The target was the small ubiquitin-related modifier from Arecaceae.

Target sequence: MSVVMAKEDNRRFSERSSRINIKIVSNDGYDSVTVRVKRSVKMKDLMKAYNDRRSVDSNTFEFLLDGHRIQGEQTPDELEMKDGDEIDAMVHGHGGSFLLLYL

Starting minibinder sequence: DDEDDEEYNEELIEEIKYYLDELYELVKDDPDLRKIYLQKKKQFEKKVKEYKTQKDNKDGLEISLQILIQSVIQVIKKVEKIKKKQGGGDE

The two are predicted to dock like this:
């Protein structure tokens, strides 16, 4: 008796989802968040919503996909993102040399 | 379609209300923890007002509501952990 059958049938009856899950992980110890967004959303909308949640302005975080800066006018489709992909929200100057010089 | 997006956003709004009610029941008797509920409720009400007055930002609202849901759920879990420690007298 076969025990593995059902997953491909779901693909035939379901349209491919227009939304994907994106996980946002910051470098300052804040809990990660996961959001489901349209593949066509502008990344600036994601970034703005995150900045608003963190109560910071638009210059506080640099957002990276696999180490590469994300531009606000890009979409998940243009970035070739897949469901479950992670982006990094990196605080500017978090490990900055200026703080060392201050001491 | 635009109509599907409005239904999705309404579902998110109802989901936040559900978790806010859950959070309220957990914190209503603790003045310090109740401040967290009030802050979350105020954030929710502000976003709903912005949605009703600014029709151009539906994608941003959708994202913001999802982030708010997760932050409320995370706080619920933290409050439950705090209450378990206060009630647990393990050695």
């Amino acid at each position: 008796m076969s025990v593995v059958m059902a997953k491909e049938d779901n693909r035939r009856f379901s349209e491919r989802s227009s939304r994907i899950n994106i996980k946002i992980v910051s470098n300052d110890g804040y809990d990660s968040v996961t959001v489901r967004v349209k593949r066509s959303v502008k990344m600036k909308d994601l970034m703005k919503a995150y900045n608003d949640r963190r109560s910071v302005d638009s210059n506080t975080f640099e957002f990276l996909l696999d180490g590469h800066r994300i531009q606000g006018e890009q979409t998940p489709d243009e970035l070739e993102m897949k469901d479950g992909d992670e982006i990094d929200a990196m605080v500017h100057g978090h490990g900055g040399s200026f703080l060392l010089l201050y001491l | 379609d635009d109509e599907d997006d409005e239904e999705y956003n309404e579902e998110l709004i109802e989901e936040i209300k559900y978790y806010l009610d859950e959070l309220y029941e957990l914190v209503k008797d603790d003045p310090d923890l109740r401040k967290i509920y009030l802050q979350k409720k105020k954030q929710f009400e502000k976003k709903v007002k912005e949605y009703k007055t600014q029709k151009d930002n539906k994608d941003g609202l959708e994202i913001s509501l999802q982030i708010l849901i997760q932050s409320v759920i995370q706080v619920i879990k933290k409050v439950e952990k705090i209450k378990k420690k206060q009630g647990g007298g393990d050695e």

All structures and binding outcomes described here were computed rather than measured.

## Round 1: V75S

After V75S, the binder was predicted to bind much as before. Neither valine nor serine at this position in its third helix kept up a contact with the target. Binder Ile67 drew away from target Val33 at no evident cost, and the starting design remained the template for further mutations.

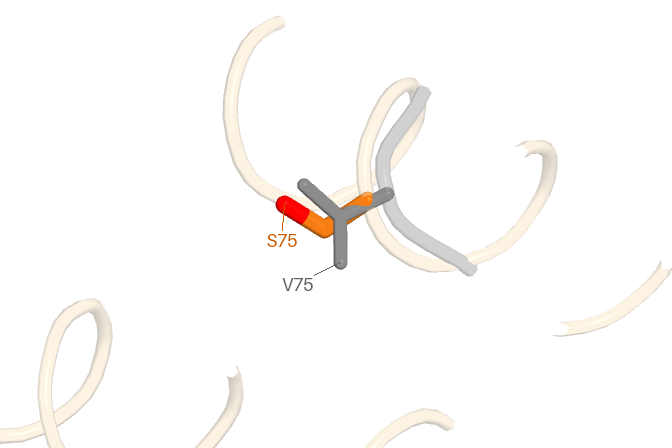
V75S is shown with the old side chain in gray and the new in orange; target residues, blue in the close-ups, are too distant to appear here. Dashes in these pictures mark polar contacts in a single prediction; a bond that most other predictions lack is treated as absent in the text.

## Round 2: I63L

The I63L variant was expected to be less able to bind the target, and was set aside. Binder Ile63, in the third helix, nestled among target Val35, Val37, Asp45, Leu46 and Ala49. Leucine no longer reached Ala49, and binder Ile67 lost target Val33. Since the two side chains are isomers, this largely nonpolar patch seemed sensitive to where the chain branched.

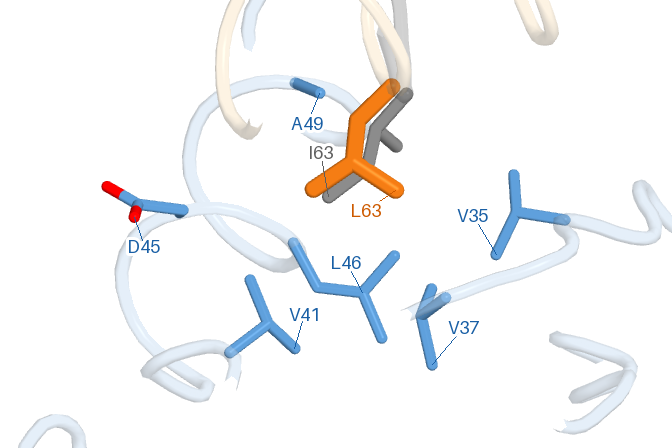
I63L is shown with target Val35, Val37, Val41, Asp45, Leu46 and Ala49.

## Round 3: Y8F

In silico, Y8F left the predicted affinity about the same, and the template was retained. Tyr8, in the binder's first helix, only grazed target Arg19 and Arg36, and phenylalanine made no lasting contact. The tyrosine hydroxyl apparently contributed little.

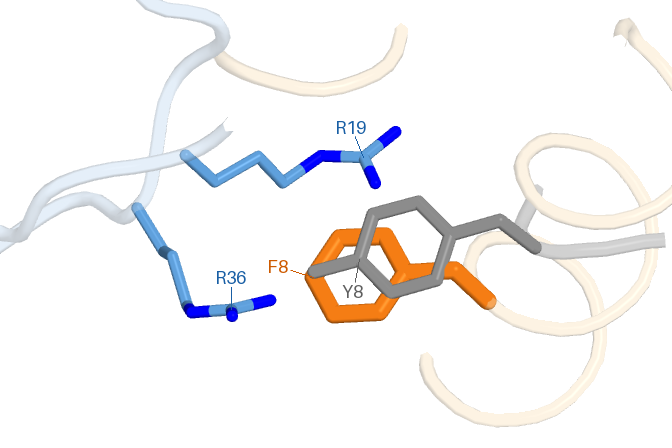
Y8F is shown beside target Arg19 and Arg36.

## Round 4: E62L

After E62L, modelled binding was essentially unchanged, and the mutation was not adopted. Glu62, in the binder's third helix, formed a salt bridge with target Arg19, which leucine merely brushed. The ion pair appeared dispensable, perhaps because binder Asp5 also paired with that arginine.

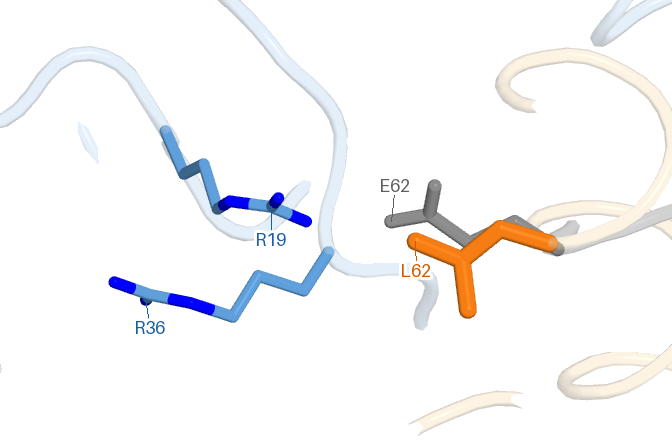
E62L is shown with target Arg19 and Arg36.

## Round 5: D59W

The D59W variant was predicted to bind less well, and was dropped. Asp59, in the binder's third helix, formed a salt bridge with target Lys38 and rested against Val41, although it lay near the target's like-charged Asp45. Tryptophan touched both Lys38 and Val41 but could form no ion pair. Elsewhere, binder Asp5 came to rest against target Lys38, while binder Gln74 lost its hydrogen bond to the backbone of target Ser32. The polar losses probably outweighed the added packing and the relief of repulsion.

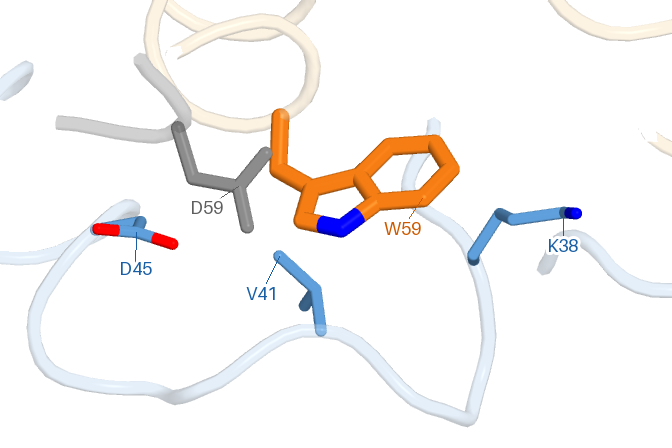
D59W is shown with target Lys38, Val41 and Asp45.

## Round 6: E62D

E62D made little difference to the computed affinity, so the template stood. The shorter acid preserved the salt bridge to target Arg19. Binder Asp59, however, lost its contacts with target Lys38 and Val41, and binder Ile63 lost target Asp45. That these losses were tolerated suggested that the broken Lys38 bridge alone did not explain the D59W result.

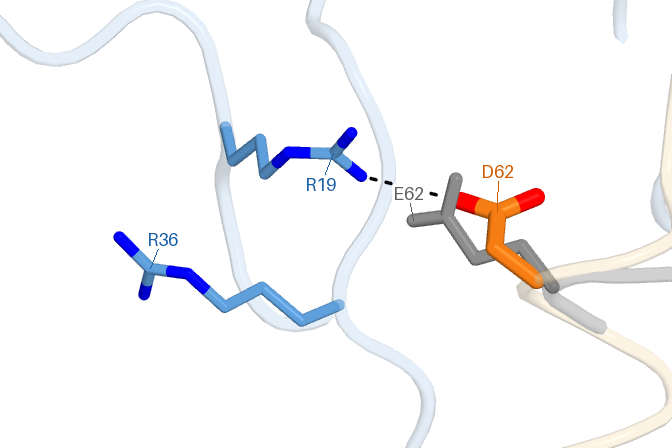
E62D is shown near target Arg19 and Arg36, with the old binder superimposed on the new pose.

## Round 7: Q66V

After Q66V, the binder was expected to bind more loosely, and glutamine was kept. Binder Gln66, in the third helix, lay against target Val35 and Arg36 and hydrogen-bonded to the Arg36 backbone. Valine, short and nonpolar, retained only the Val35 contact. Binder Ile67 and Gln70 also parted from target Val33, and binder Gln74 lost its bond to target Ser32, suggesting that Gln66 helped align the helix along the target's strand.

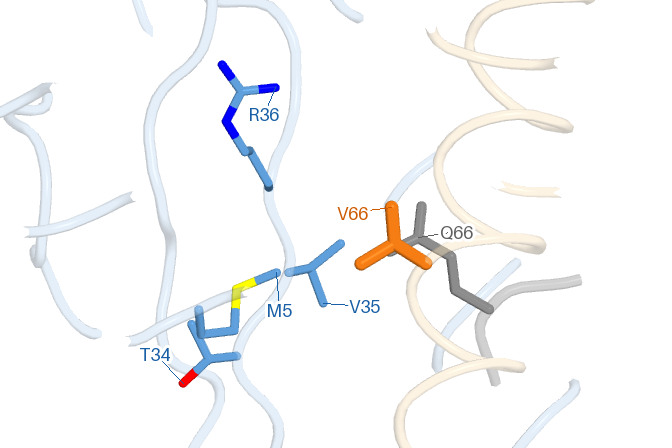
Q66V is shown with target Met5, Thr34, Val35 and Arg36.

## Round 8: I67W

The I67W variant was modelled as less able to bind, and was not carried forward. Ile67, in the binder's third helix, touched target Val33 and Val35 on the strand and Ala49 and Arg53 on the helix. Tryptophan kept these, reached target Ile24, Leu46 and Tyr50, and added hydrogen bonds with Thr34 and Arg53. Yet binder Gln70 lost its packing against target Val33 and Thr34, as did binder Ile63 against target Asp45. The bulky ring may have won its contacts by displacing its neighbors.

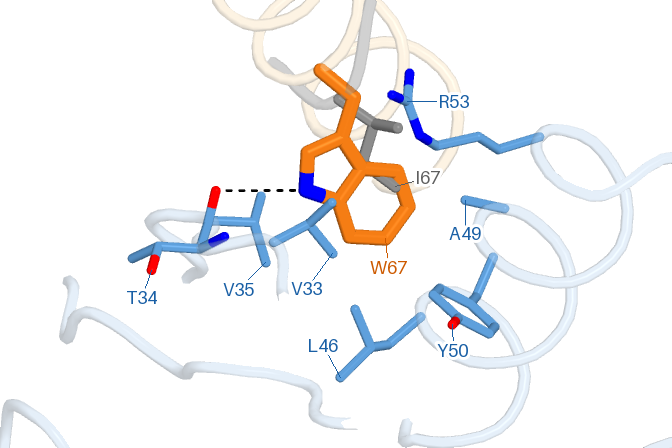
I67W is shown among target Val33, Thr34, Val35, Leu46, Ala49, Tyr50 and Arg53.

## Round 9: K40D

In silico, K40D raised the predicted affinity. Lys40, in the binder's second helix, had placed a positive charge near target Arg53. Aspartate formed a salt bridge there instead, and binder Gln43 gained a hydrogen bond to the same arginine. Turning repulsion into attraction probably accounted for the gain, despite some lost packing by binder Ile63, Ile67 and Gln70. This variant became the template.

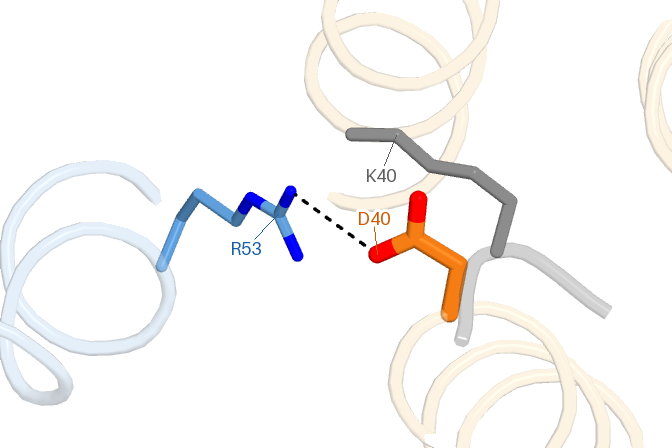
K40D is shown beside target Arg53.

## Round 10: Q66L

After Q66L, the binder was predicted to bind more loosely than the new template, and the mutation was discarded. Unlike valine, leucine maintained packing against both target Val35 and Arg36, but it too lacked the hydrogen bond to the Arg36 backbone. Binder Ile63 also traded target Val35 for Asp45. The missing hydrogen bond, common to both variants, was a likely cause.

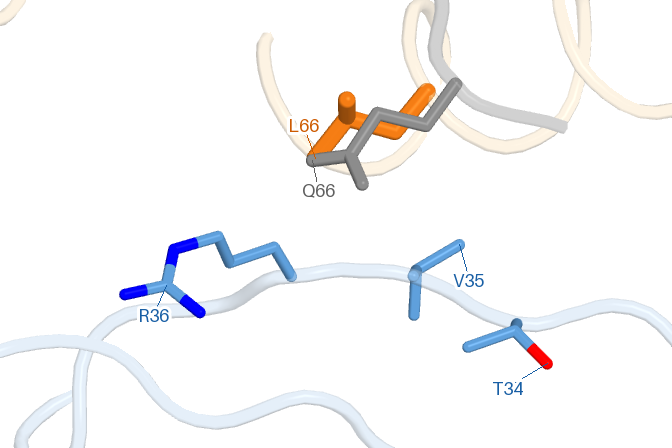
Q66L is shown with target Thr34, Val35 and Arg36.

## Round 11: S71E

The S71E variant was expected to bind less well, and serine stayed. Ser71, in the binder's third helix, hydrogen-bonded to target Arg53. Glutamate lay against that arginine, formed a salt bridge with it and hydrogen-bonded to target Tyr30. However, binder Asp40 and Gln43 lost their polar links to Arg53, and binder Gln74 lost its packing against target Asp31. The new acid seemed to compete for an arginine that was already well partnered.

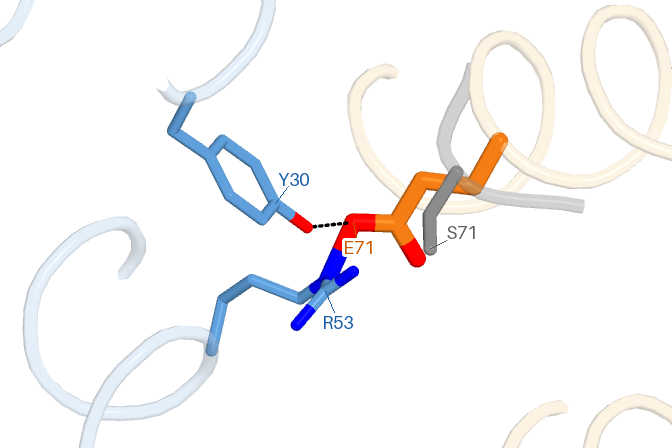
S71E is shown with target Tyr30 and Arg53.

## Round 12: Q66R

Q66R lowered the computed affinity, leaving the template unchanged. Of glutamine's contacts, arginine preserved only the one with target Val35. Binder Ile67 regained target Val33, while binder Gln74 lost target Asp31. Although arginine can donate hydrogen bonds, it did not reproduce the one to the target's Arg36 backbone, so polarity without suitable length and geometry appeared insufficient.

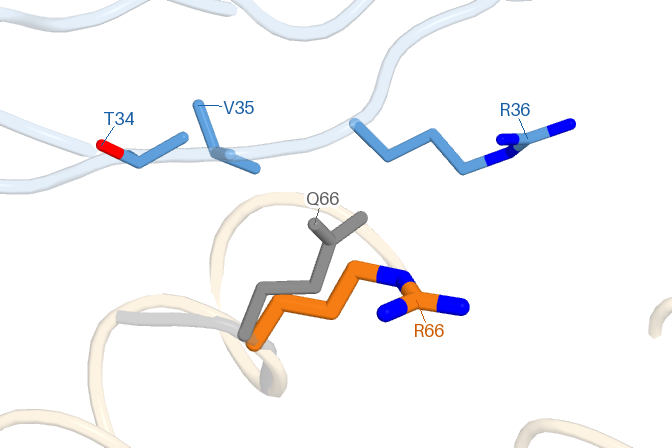
Q66R is shown beside target Thr34, Val35 and Arg36.

## Round 13: Q43L

After Q43L, the binder was predicted to bind tighter. Gln43, in its second helix, both touched and hydrogen-bonded to target Arg53, whereas leucine offered packing alone. No new contact explained the gain. Possibly leucine better suited the arginine's aliphatic stem, while binder Asp40 and Ser71 satisfied its charged end. Q43L joined K40D in the template.

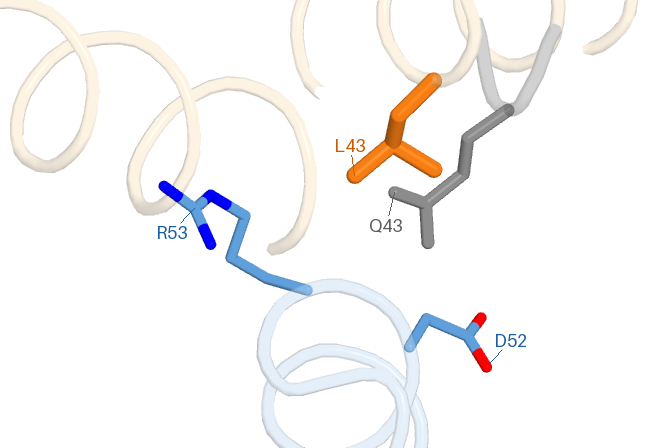
Q43L is shown with target Asp52 and Arg53.

## Round 14: I73Y

The I73Y variant was modelled as about equally able to bind, and was not taken up. Neither side chain at this position in the binder's third helix engaged the target consistently. The binder shifted on the target, but with no clear benefit or penalty.

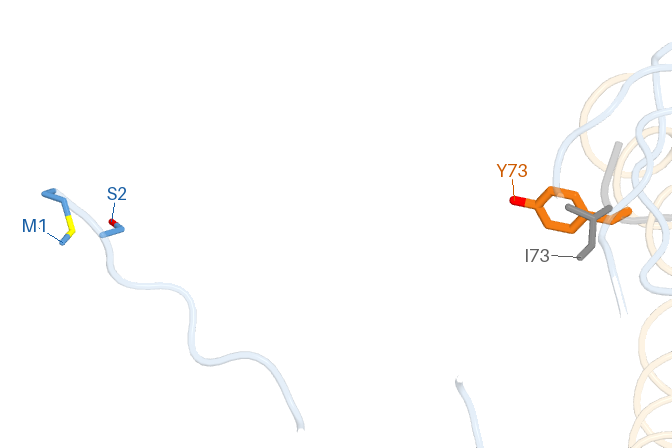
I73Y is shown with target Met1 and Ser2.

## Round 15: D40Y

In silico, D40Y lowered the expected affinity, so binder Asp40 was retained. Tyrosine lay against target Arg53 and hydrogen-bonded to it, but the salt bridge was gone and the binder changed its seating. Aspartate had now outperformed both a positive and a neutral residue, pointing to negative charge as the useful property here.

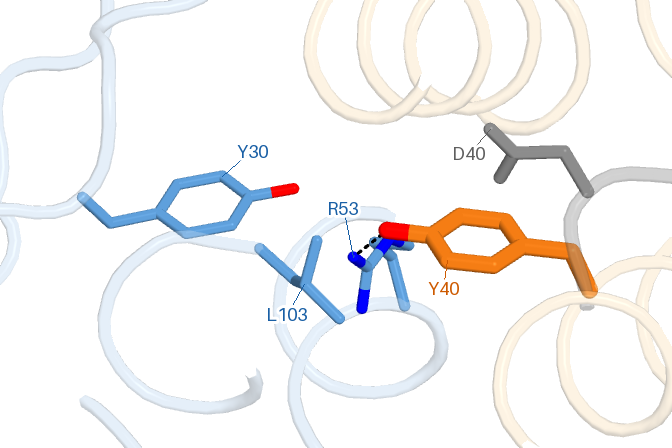
D40Y is shown with target Tyr30, Arg53 and Leu103.

## Round 16: I67L

After I67L, predicted binding was looser, and the mutation was rejected. In this template, binder Ile67 contacted target Val35, Ala49, Tyr50 and Arg53, and leucine exchanged Arg53 for Val33. Binder Lys47 lost its salt bridge to target Asp52, along with its unfavorable approach to Lys48, and binder Asn57 lost a hydrogen bond to target Asp45. As with tryptophan, a change of shape here seemed to unsettle other contacts.

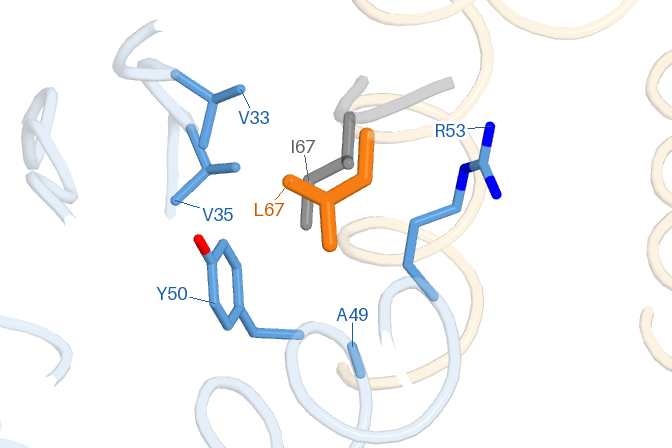
I67L is shown among target Val33, Val35, Ala49, Tyr50 and Arg53.

## The resulting design

The best design carried K40D and Q43L. It was predicted to bind far better than the starting design, and its interface was modelled with confidence.

Final sequence: DDEDDEEYNEELIEEIKYYLDELYELVKDDPDLRKIYLQDKKLFEKKVKEYKTQKDNKDGLEISLQILIQSVIQVIKKVEKIKKKQGGGDE

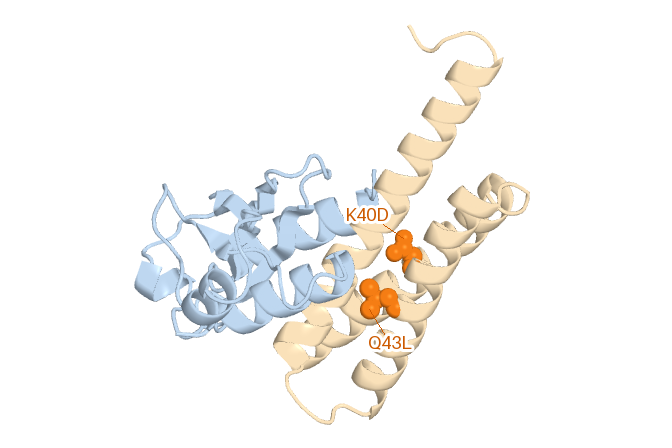
The whole final complex is shown with the target in pale blue, the binder in pale orange, and the K40D and Q43L side chains as orange spheres.

## What the target favored

The predictions favored a binder helix laid between the target's Val33–Lys38 strand and the helix bearing Ala49 and Arg53. Binder positions 63 and 67 supplied its nonpolar core, with isoleucine preferred to leucine at both. Binder Gln66, Gln70 and Gln74 hydrogen-bonded to the target backbone at Arg36, Thr34 and Ser32, respectively. Of these glutamines only Gln66 was varied, and every replacement fared worse.

Both gains arose around target Arg53, which was best served by aspartate at binder position 40, leucine at 43 and serine at 71. Further salt bridges linked binder Asp1, Asp5, Lys47, Asp59 and Lys78 to target Arg16, Arg19, Asp52, Lys38 and Asp31, respectively, although only Asp59 among these was mutated. Binder positions 8, 62, 73 and 75 tolerated the substitutions tried.

The predictions argued against a positive or neutral residue at binder position 40, a competing acid at 71, tryptophan at 59 or 67, and giving up the backbone hydrogen bond at 66. Additional contacts brought no predicted advantage where they displaced those already in place.